# Editing an antibody against a DUF1858 protein

A phenylalanine follows a proline in a loop of our target, a DUF1858 domain-containing protein from a Chloroflexota bacterium. The site spans that aromatic-rich loop and nearby helices bearing acidic and nonpolar side chains.

Target: MARRMRITRKTRIEDILDRYPHAVAVLDEFGVYFDPFTYVNLKATVEEAAGYNAVKDHKAFLHALQKAVDNPPPKE

Starting antibody Fv: VH: EVQLQQSGPELVKPGASVKVSCKASGYDITKYGTYWVKQNHGESLEWIAYINPKDDNLFYNQKFQGKATVTLDKSSSTAFMHLNSLTSEDSAVYYCARFTSSRGFWGQGTLVTVSA VL: QAVVTQESALTTSPGETVTLTCRSSTGAITMDNWVNWVQEKPDHLFSGLIGVTSIRYPGVPARFSGSLTGDKAVLTITGAQTEDEAIYFCALFYDNQWVFGGGTKLTVL

Predicted complex (target, then binder):
């Protein structure tokens, strides 16, 4: 069994996406996204990204990220 | 479901102006940037502008400065692009789009025809 | 100003692997160019495929992948399908500007 990442408020967004790129959909759902004009969120922790983007429910955000990590899509 | 629905085709005379609308549904337009793109006759694409409501960030392709003005009406979830002083070179299909690290949604396009 | 160059046309067959390339006049394409791949199907139907060089958008089939190879950005379709017949554009970000390539028309016979 591959060890799943435990998502905390201190986990960096880029570390989540490095192992679980499908989690980008959760980020987008909560208004946390990247383009060259808004790159700052990649280097942020979960709590920093939630604060910067005014995520209303930080616990829901954190739980959604953990759920995505726990349920990876099938390979290929 | 995310949708970007654009206003209908425009047939205008040289020297006129047109305002293309792009209504977003299925997401909060005030949270994401909106791109505007021109598709010329020969299929080529040109980026026009970007507007991000979070920081009032406006970026224009230098080629379109003075030609295009983009705005956002938060209350109606609608982005707008105004093109002024139209010539036949402005005849094209114009798109709004949201393309980020996680999404790549495009509007259906708005045909603008400038004819004498 | 950057000029972005793509093959004008490619032909492939169902089940084959095809590689579309994207080159910049300014030099090697890197992660700082935020490469985006877009598909245009008939009647101006545009869909994003890949952002940030290699991130496949939700709902995009797994046969599409993006990468950097040598100096180029590459879109690979592993096991092409007839519905993949379309025009494919790459876009690069450089100096606060987005620049599109000329597009590659892919025919699947």
């Amino acid at each position: 069994m591959a060890r799943r990442m435990r998502i905390t408020r201190k986990t960096r967004i880029e570390d989540i996406l490095d192992r679980y790129p499908h989690a980008v959909a959760v980020l987008d759902e909560f208004g946390v996204y990247f383009d060259p004009f808004t790159y700052v969120n990649l280097k942020a922790t979960v709590e920093e990204a939630a604060g910067y983007n005014a995520v209303k429910d930080h616990k829901a955000f954190l739980h959604a990220l953990q759920k995505a990590v726990d349920n990876p899509p099938p390979k290929e | 479901e995310v949708q970007l629905q654009q206003s209908g085709p425009e047939l205008v005379k040289p020297g006129a102006s047109v305002k293309v609308s792009c209504k977003a549904s299925g997401y909060d337009i005030t949270k994401y940037g909106t791109y505007w793109v021109k598709q010329n006759h020969g299929e080529s694409l040109e980026w026009i502008a970007y507007i991000n409501p979070k920081d009032d960030n406006l970026f224009y392709n230098q080629k379109f400065q003075g030609k295009a003005t983009v705005t956002l009406d938060k209350s109606s979830s609608t982005a707008f692009m105004h093109l002024n002083s139209l010539t036949s070179e402005d005849s094209a299909v114009y798109y709004c789009a949201r393309f980020t690290s996680s999404r790549g949604f495009w509007g259906q396009g708005t045909l603008v025809t400038v004819s004498a | 100003q950057a000029v972005v160059t793509q093959e004008s046309a490619l032909t492939t067959s169902p089940g084959e692997t095809v590689t579309l390339t994207c080159r910049s006049s300014t030099g090697a394409i890197t992660m700082d160019n935020w490469v985006n791949w877009v598909q245009e199907k008939p009647d101006h139907l545009f869909s994003g495929l890949i952002g940030v060089t290699s991130i496949r958008y939700p709902g995009v089939p797994a046969r599409f992948s993006g990468s950097l190879t040598g100096d180029k950005a590459v879109l690979t379709i592993t096991g092409a399908q007839t519905e993949d017949e379309a025009i494919y554009f790459c876009a690069l970000f450089y100096d606060n500007q987005w620049v599109f390539g000329g597009g590659t028309k892919l025919t699947v016979l």

No binder here has been made or tested; all structures and binding effects are predictions.

H: and L: mark the heavy and light chains, each numbered sequentially, and residues without a prefix belong to the target. Each design edits the reference, the best binder so far, which is initially the starting Fv.

## H:G33F + L:W34M

Is H:G33F + L:W34M favourable for binding?

Prediction: no, unfavourable, and the reference stays.

In the reference, H:G33 (CDR-H1) hydrogen-bonds to Y33 through its backbone, and L:W34 (CDR-L1) lies against F34, D35, P36 and Y39. The variant has no reliable pose. Phenylalanine may crowd the glycine's position, or methionine may poorly replace the broad ring.

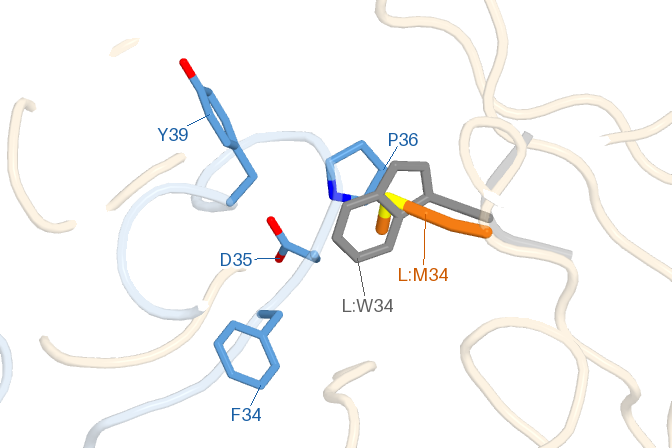
L:W34M overlaid on the reference pose near F34, D35, P36 and Y39, with the old side chain gray, the new one orange and target residues blue. Here and below, any dashes link polar atoms that lie close in one sampled model; the text follows the consensus of the predictions, so the two can differ.

## H:Y32L + L:F93L

Would H:Y32L + L:F93L hurt the binder's grip?

Prediction: no, binding should hold steady. Neither edit is kept.

Leucine at H:32 (CDR-H1) still touches Y33 but loses the tyrosine's contacts with D28 and G31. At L:93 (CDR-L3), it covers P36 and F37 as phenylalanine does. The pose shifts, trading a salt bridge from H:R98 to D28 for one from L:D32 to K43, which may balance out.

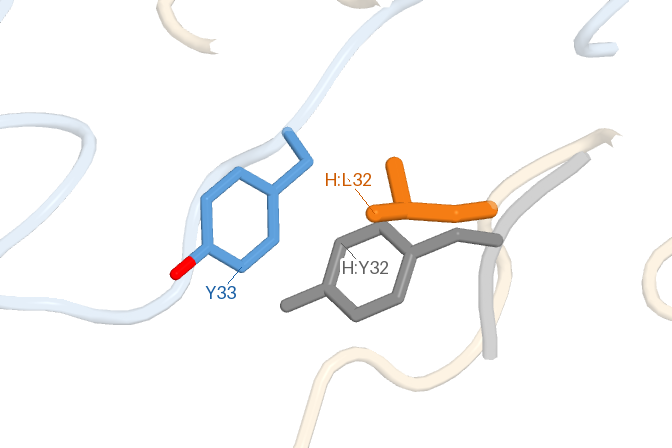
H:Y32L beside Y33, with the old binder overlaid on the new pose.

## H:Y50L + H:F99M

Is H:Y50L + H:F99M favourable or unfavourable?

Prediction: unfavourable for binding, so both edits are dropped.

H:Y50 (CDR-H2) hydrogen-bonds to D35 and presses against D35 and F37, whereas H:F99 (CDR-H3) only grazes D35. No dependable pose emerges for the variant. Leucine lacks both ring and hydroxyl, making it the likelier cause.

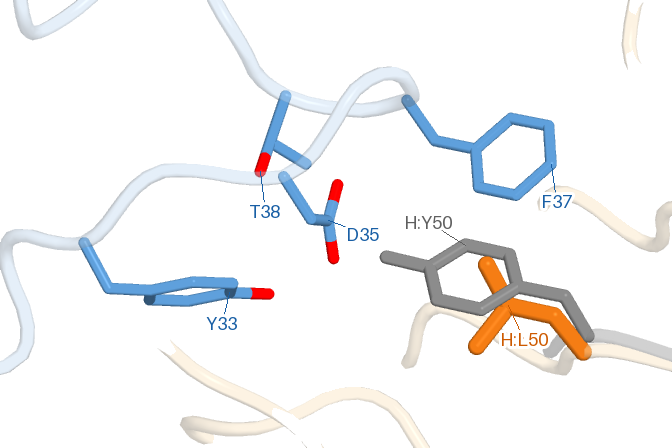
H:Y50L overlaid on the reference pose near Y33, D35, F37 and T38.

## H:D55L + L:W34K

Does H:D55L + L:W34K do anything to binding?

Prediction: yes, it weakens it. The reference stands.

H:D55 (CDR-H2) has no stable target contact to lose, but lysine removes the tryptophan ring from the target's loop. Again the pose is uncertain. Both replacements of L:W34 accompany a setback, suggesting that its flat surface matters, though neither comes alone.

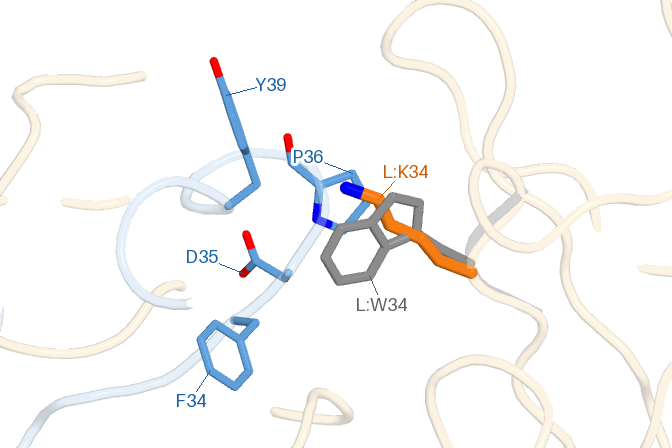
L:W34K overlaid on the reference pose near F34, D35, P36 and Y39.

## H:S102T + L:S54K

Weaker or stronger: the binder with H:S102T + L:S54K?

Prediction: stronger. This becomes the reference.

Threonine at H:102 (CDR-H3) loses the serine's hydrogen bond to D28 but touches L27 as well as V24 and D28. At L:54 (CDR-L2), lysine replaces a serine with no lasting contact and forms salt bridges to E14 and D18. Extra nonpolar contact and complementary charge could both help.

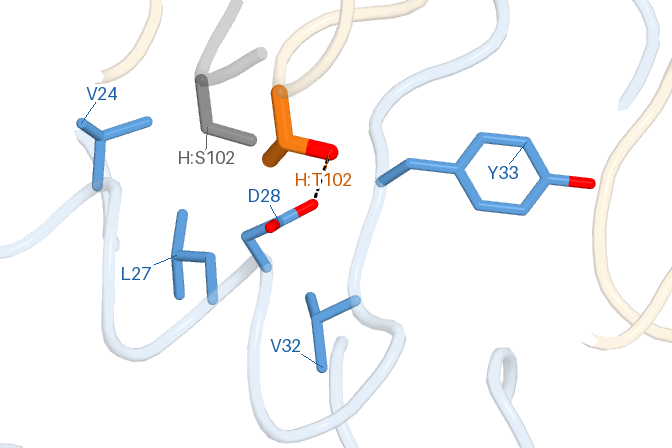
H:S102T near V24, L27, D28 and Y33.

## H:T100D + H:T102S

Is H:T100D + H:T102S a favourable change?

Prediction: neutral, neither helping nor harming binding. It is set aside.

In CDR-H3, aspartate at H:100 rests on Y33 as threonine does, while serine at H:102 lets go of V24 and L27. That this reversal costs so little hints that L:K54 drives the previous gain, unless the aspartate masks a loss.

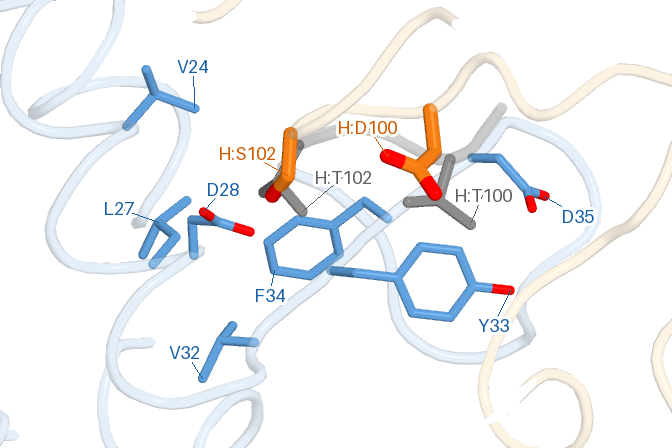
H:T102S and H:T100D near V24, L27, D28, Y33 and D35.

## H:N52T + L:V52P

Would H:N52T + L:V52P loosen the binder's hold?

Prediction: no, it should stay about the same. The reference is unchanged.

H:N52 (CDR-H2) only brushes Y33, D35, T38 and Y52, and threonine brushes just T38. Proline at L:52 (CDR-L2) retains little of the valine's contact with L42. These contacts appear to contribute little.

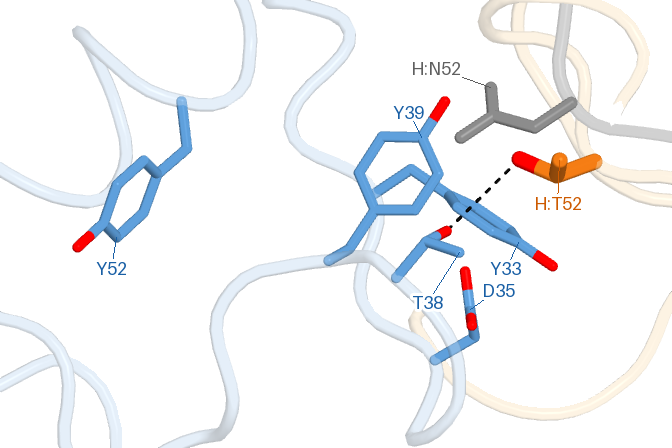
H:N52T near Y33, D35, T38 and Y52.

## H:F99I + H:S101I

Does H:F99I + H:S101I count as favourable or unfavourable?

Prediction: favourable for binding. Both edits enter the reference.

In CDR-H3, H:S101 contacts only F34. Isoleucine there hydrogen-bonds backbone to backbone with F34 and nestles against L17, L27 and F34, a hydrophobic cluster suited to its branched side chain. H:I99 goes from no steady contact to skimming D35, so H:I101 is the more plausible contributor.

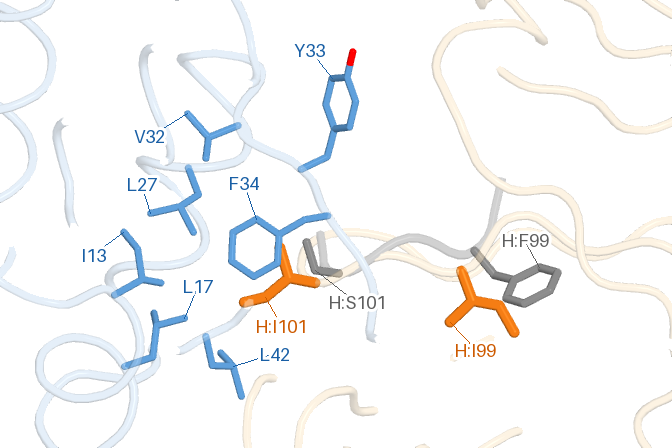
H:S101I and H:F99I with target residues including L17, L27 and F34.

## H:I101D + L:N96Y

Does H:I101D + L:N96Y affect binding at all?

Prediction: yes, it weakens it greatly. Both edits are discarded.

Aspartate keeps the backbone bond to F34 but abandons L17 and L27, and a charge beside that cluster is probably costly. Tyrosine at L:96 (CDR-L3) leans on F37, which asparagine hardly reaches; its own effect cannot be separated.

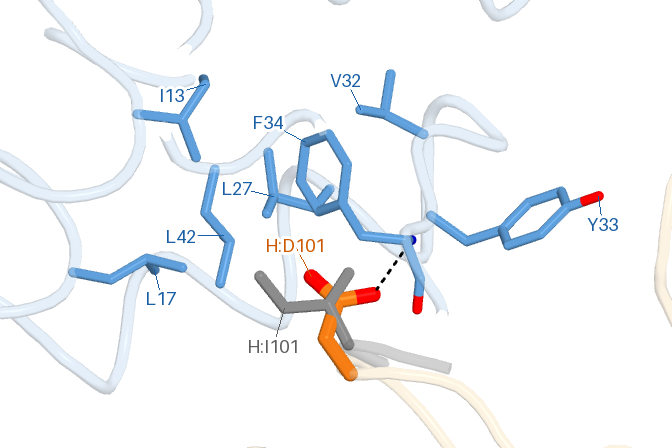
H:I101D near L17, L27, Y33 and F34.

## H:N57F + L:F93H

Weaker or stronger with H:N57F + L:F93H?

Prediction: much weaker. The reference remains.

Phenylalanine at H:57 (CDR-H2) exchanges a hydrogen bond to the F37 backbone for packing against F37 and T38. Histidine at L:93 still meets P36 and F37. Since leucine is tolerated there, histidine's polarity may be the problem, though the added bulk at H:57 could also be responsible.

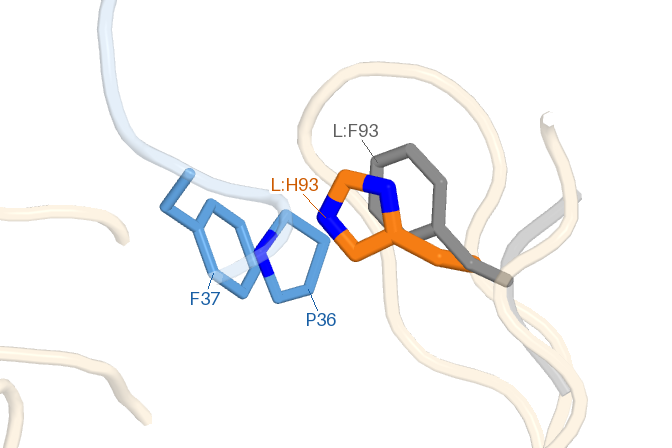
L:F93H beside P36 and F37.

## H:Y50V + H:I101Y

Could H:Y50V + H:I101Y be favourable for binding?

Prediction: no, strongly unfavourable. Neither edit is kept.

Valine at H:50 touches F37 but loses D35 and its hydrogen bond. Tyrosine at H:101 spreads across V24, L27, V32, Y33 and F34, yet loses L17 and the backbone pairing with F34. Its ring may be too large, although the change at H:50 could explain the drop.

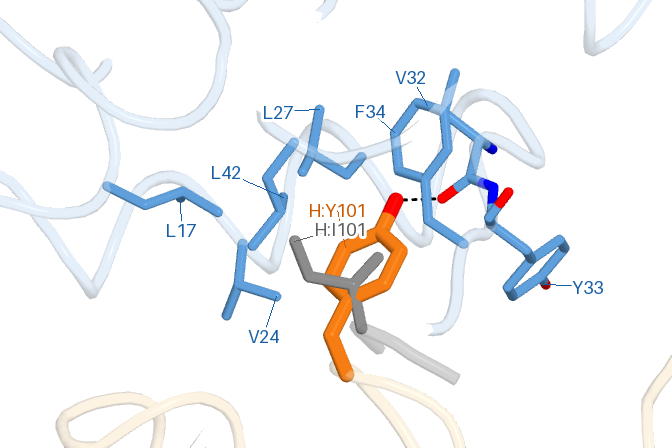
H:I101Y near L17, V24, L27, V32, Y33 and F34.

## H:T100D + L:M31R

Would H:T100D + L:M31R hurt the grip?

Prediction: no, it would improve it. This is the new reference.

L:M31 (CDR-L1) simply touches D18. Arginine reaches E14, D18 and L42, forming a salt bridge and a hydrogen bond to the backbone of E14. H:D100 keeps the threonine's contact with Y33 and appears earlier in a neutral pair, so the positive charge facing the acidic helix probably matters more.

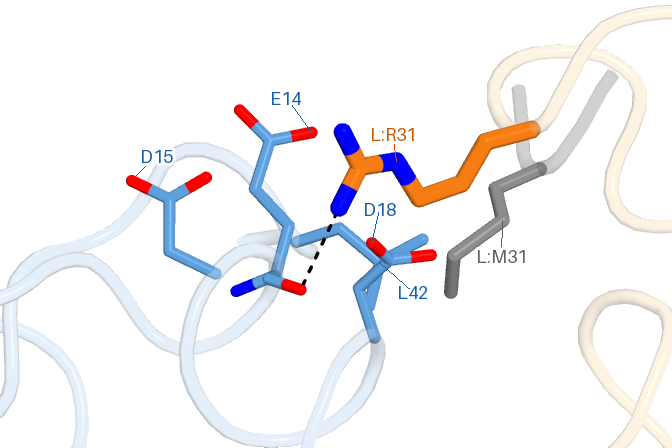
L:M31R near E14, D15, D18 and L42.

## H:Y50L + L:R31T

Favourable or unfavourable: H:Y50L + L:R31T?

Prediction: very unfavourable for binding. The reference holds.

Leucine at H:50 keeps F37 but loses D35, and the short, uncharged threonine at L:31 gives up all the arginine's contacts. Both losses plausibly count. Every design replacing H:Y50 fares worse, always alongside another edit.

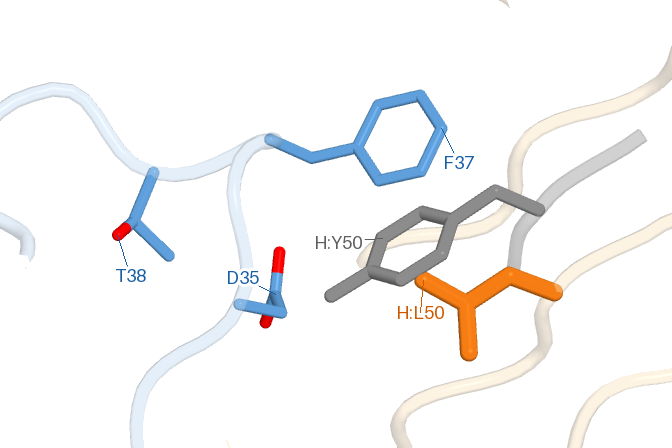
H:Y50L near D35, F37 and T38.

## H:I99V + L:K54I

Does H:I99V + L:K54I make any difference to binding?

Prediction: yes, it weakens it. Both edits are dropped.

H:99 only skims D35 with either side chain. L:K54, however, lies against P21 and holds D18 through a salt bridge and a backbone hydrogen bond, while isoleucine scarcely reaches L17 and D18. The lost charge pairing is the likely cause.

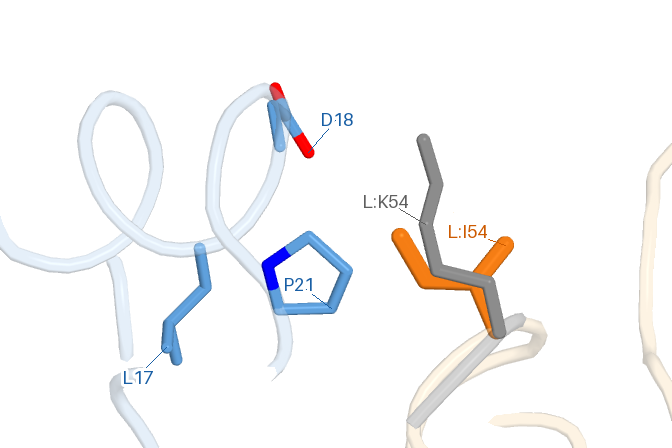
L:K54I near L17, D18 and P21.

## H:N57L + H:R103Y

Is the binder weaker or stronger with H:N57L + H:R103Y?

Prediction: neither, and the reference stays.

Leucine at H:57 swaps the bond to F37's backbone for contact with T38 and Y39. Tyrosine at H:103 (CDR-H3) replaces a salt bridge to D28 with a hydrogen bond and packs against D28 and Y33. New packing may offset the lost polar interactions.

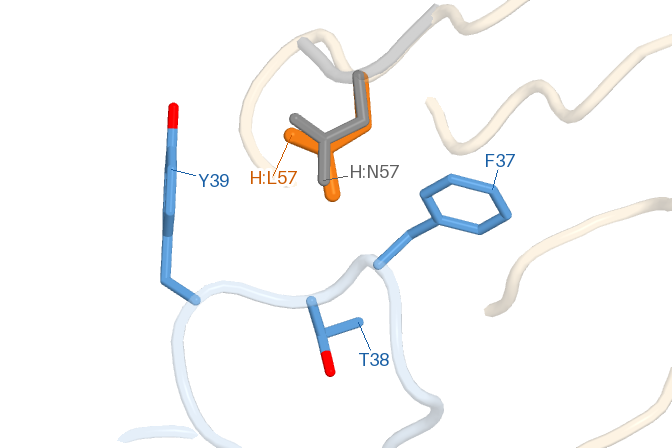
H:N57L near F37, T38 and Y39.

## H:Y35T + L:P58T + L:N96T

Is H:Y35T + L:P58T + L:N96T a favourable change for binding?

Prediction: yes, favourable. All three edits enter the reference.

Threonine at H:35 (CDR-H1) gives up the tyrosine's contact with F37, while threonine at L:96 settles against that ring, which asparagine only grazes. L:58 (CDR-L2) barely reaches D28 before or after. Repacking around F37 may help, but the contacts do not clearly explain the gain.

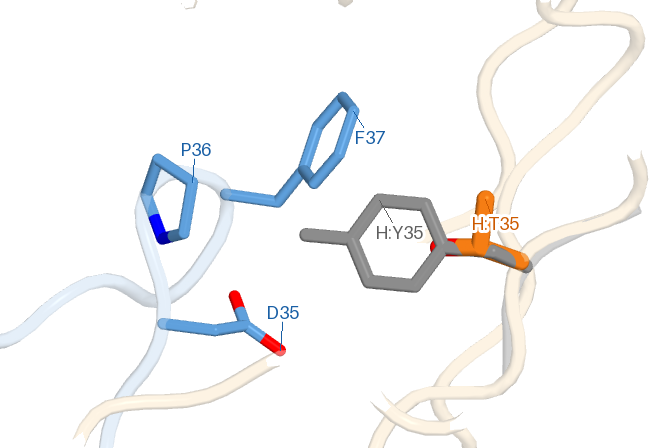
H:Y35T near D35, P36 and F37.

## The resulting binder

This last design is the best overall, predicted to bind far better than the start, with a confidently modelled interface. It carries H:Y35T + H:F99I + H:T100D + H:S101I + H:S102T and L:M31R + L:S54K + L:P58T + L:N96T.

Final sequence: VH: EVQLQQSGPELVKPGASVKVSCKASGYDITKYGTTWVKQNHGESLEWIAYINPKDDNLFYNQKFQGKATVTLDKSSSTAFMHLNSLTSEDSAVYYCARIDITRGFWGQGTLVTVSA VL: QAVVTQESALTTSPGETVTLTCRSSTGAITRDNWVNWVQEKPDHLFSGLIGVTKIRYTGVPARFSGSLTGDKAVLTITGAQTEDEAIYFCALFYDTQWVFGGGTKLTVL

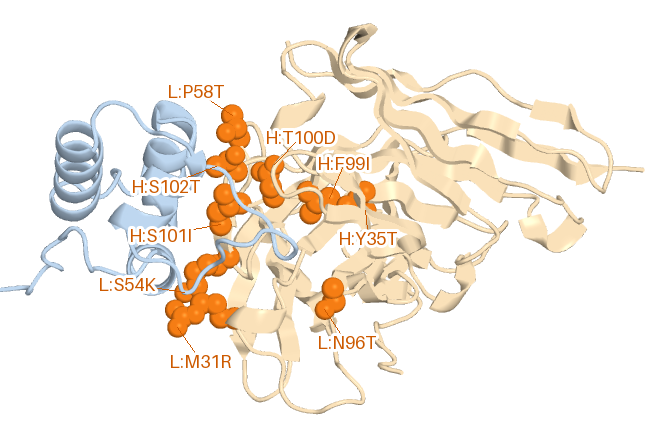
The final complex, with the target pale blue, the binder pale orange and side chains that differ from the start as orange spheres.

## What this target wants

Because edits always come in groups, each preference is an inference. Along the loop from F34 to F37, the predictions favour tryptophan at L:34, tyrosine at H:50 to hydrogen-bond with D35, and a nonpolar side chain at L:93, with the unedited H:F59 and L:W98 also covering F37.

On the helices, they favour a branched hydrophobe at H:101 against L17, L27 and nearby F34, and long, positive side chains at L:31 and L:54 facing E14 and D18. Positions H:32, H:52, H:102, H:103 and L:52 look more forgiving.

The predictions argue against removing the rings at H:50 and L:34, placing a charge or large ring at H:101, or leaving the acidic helix without its positive partners. Phenylalanine at H:33 or H:57 and histidine at L:93 are also suspect.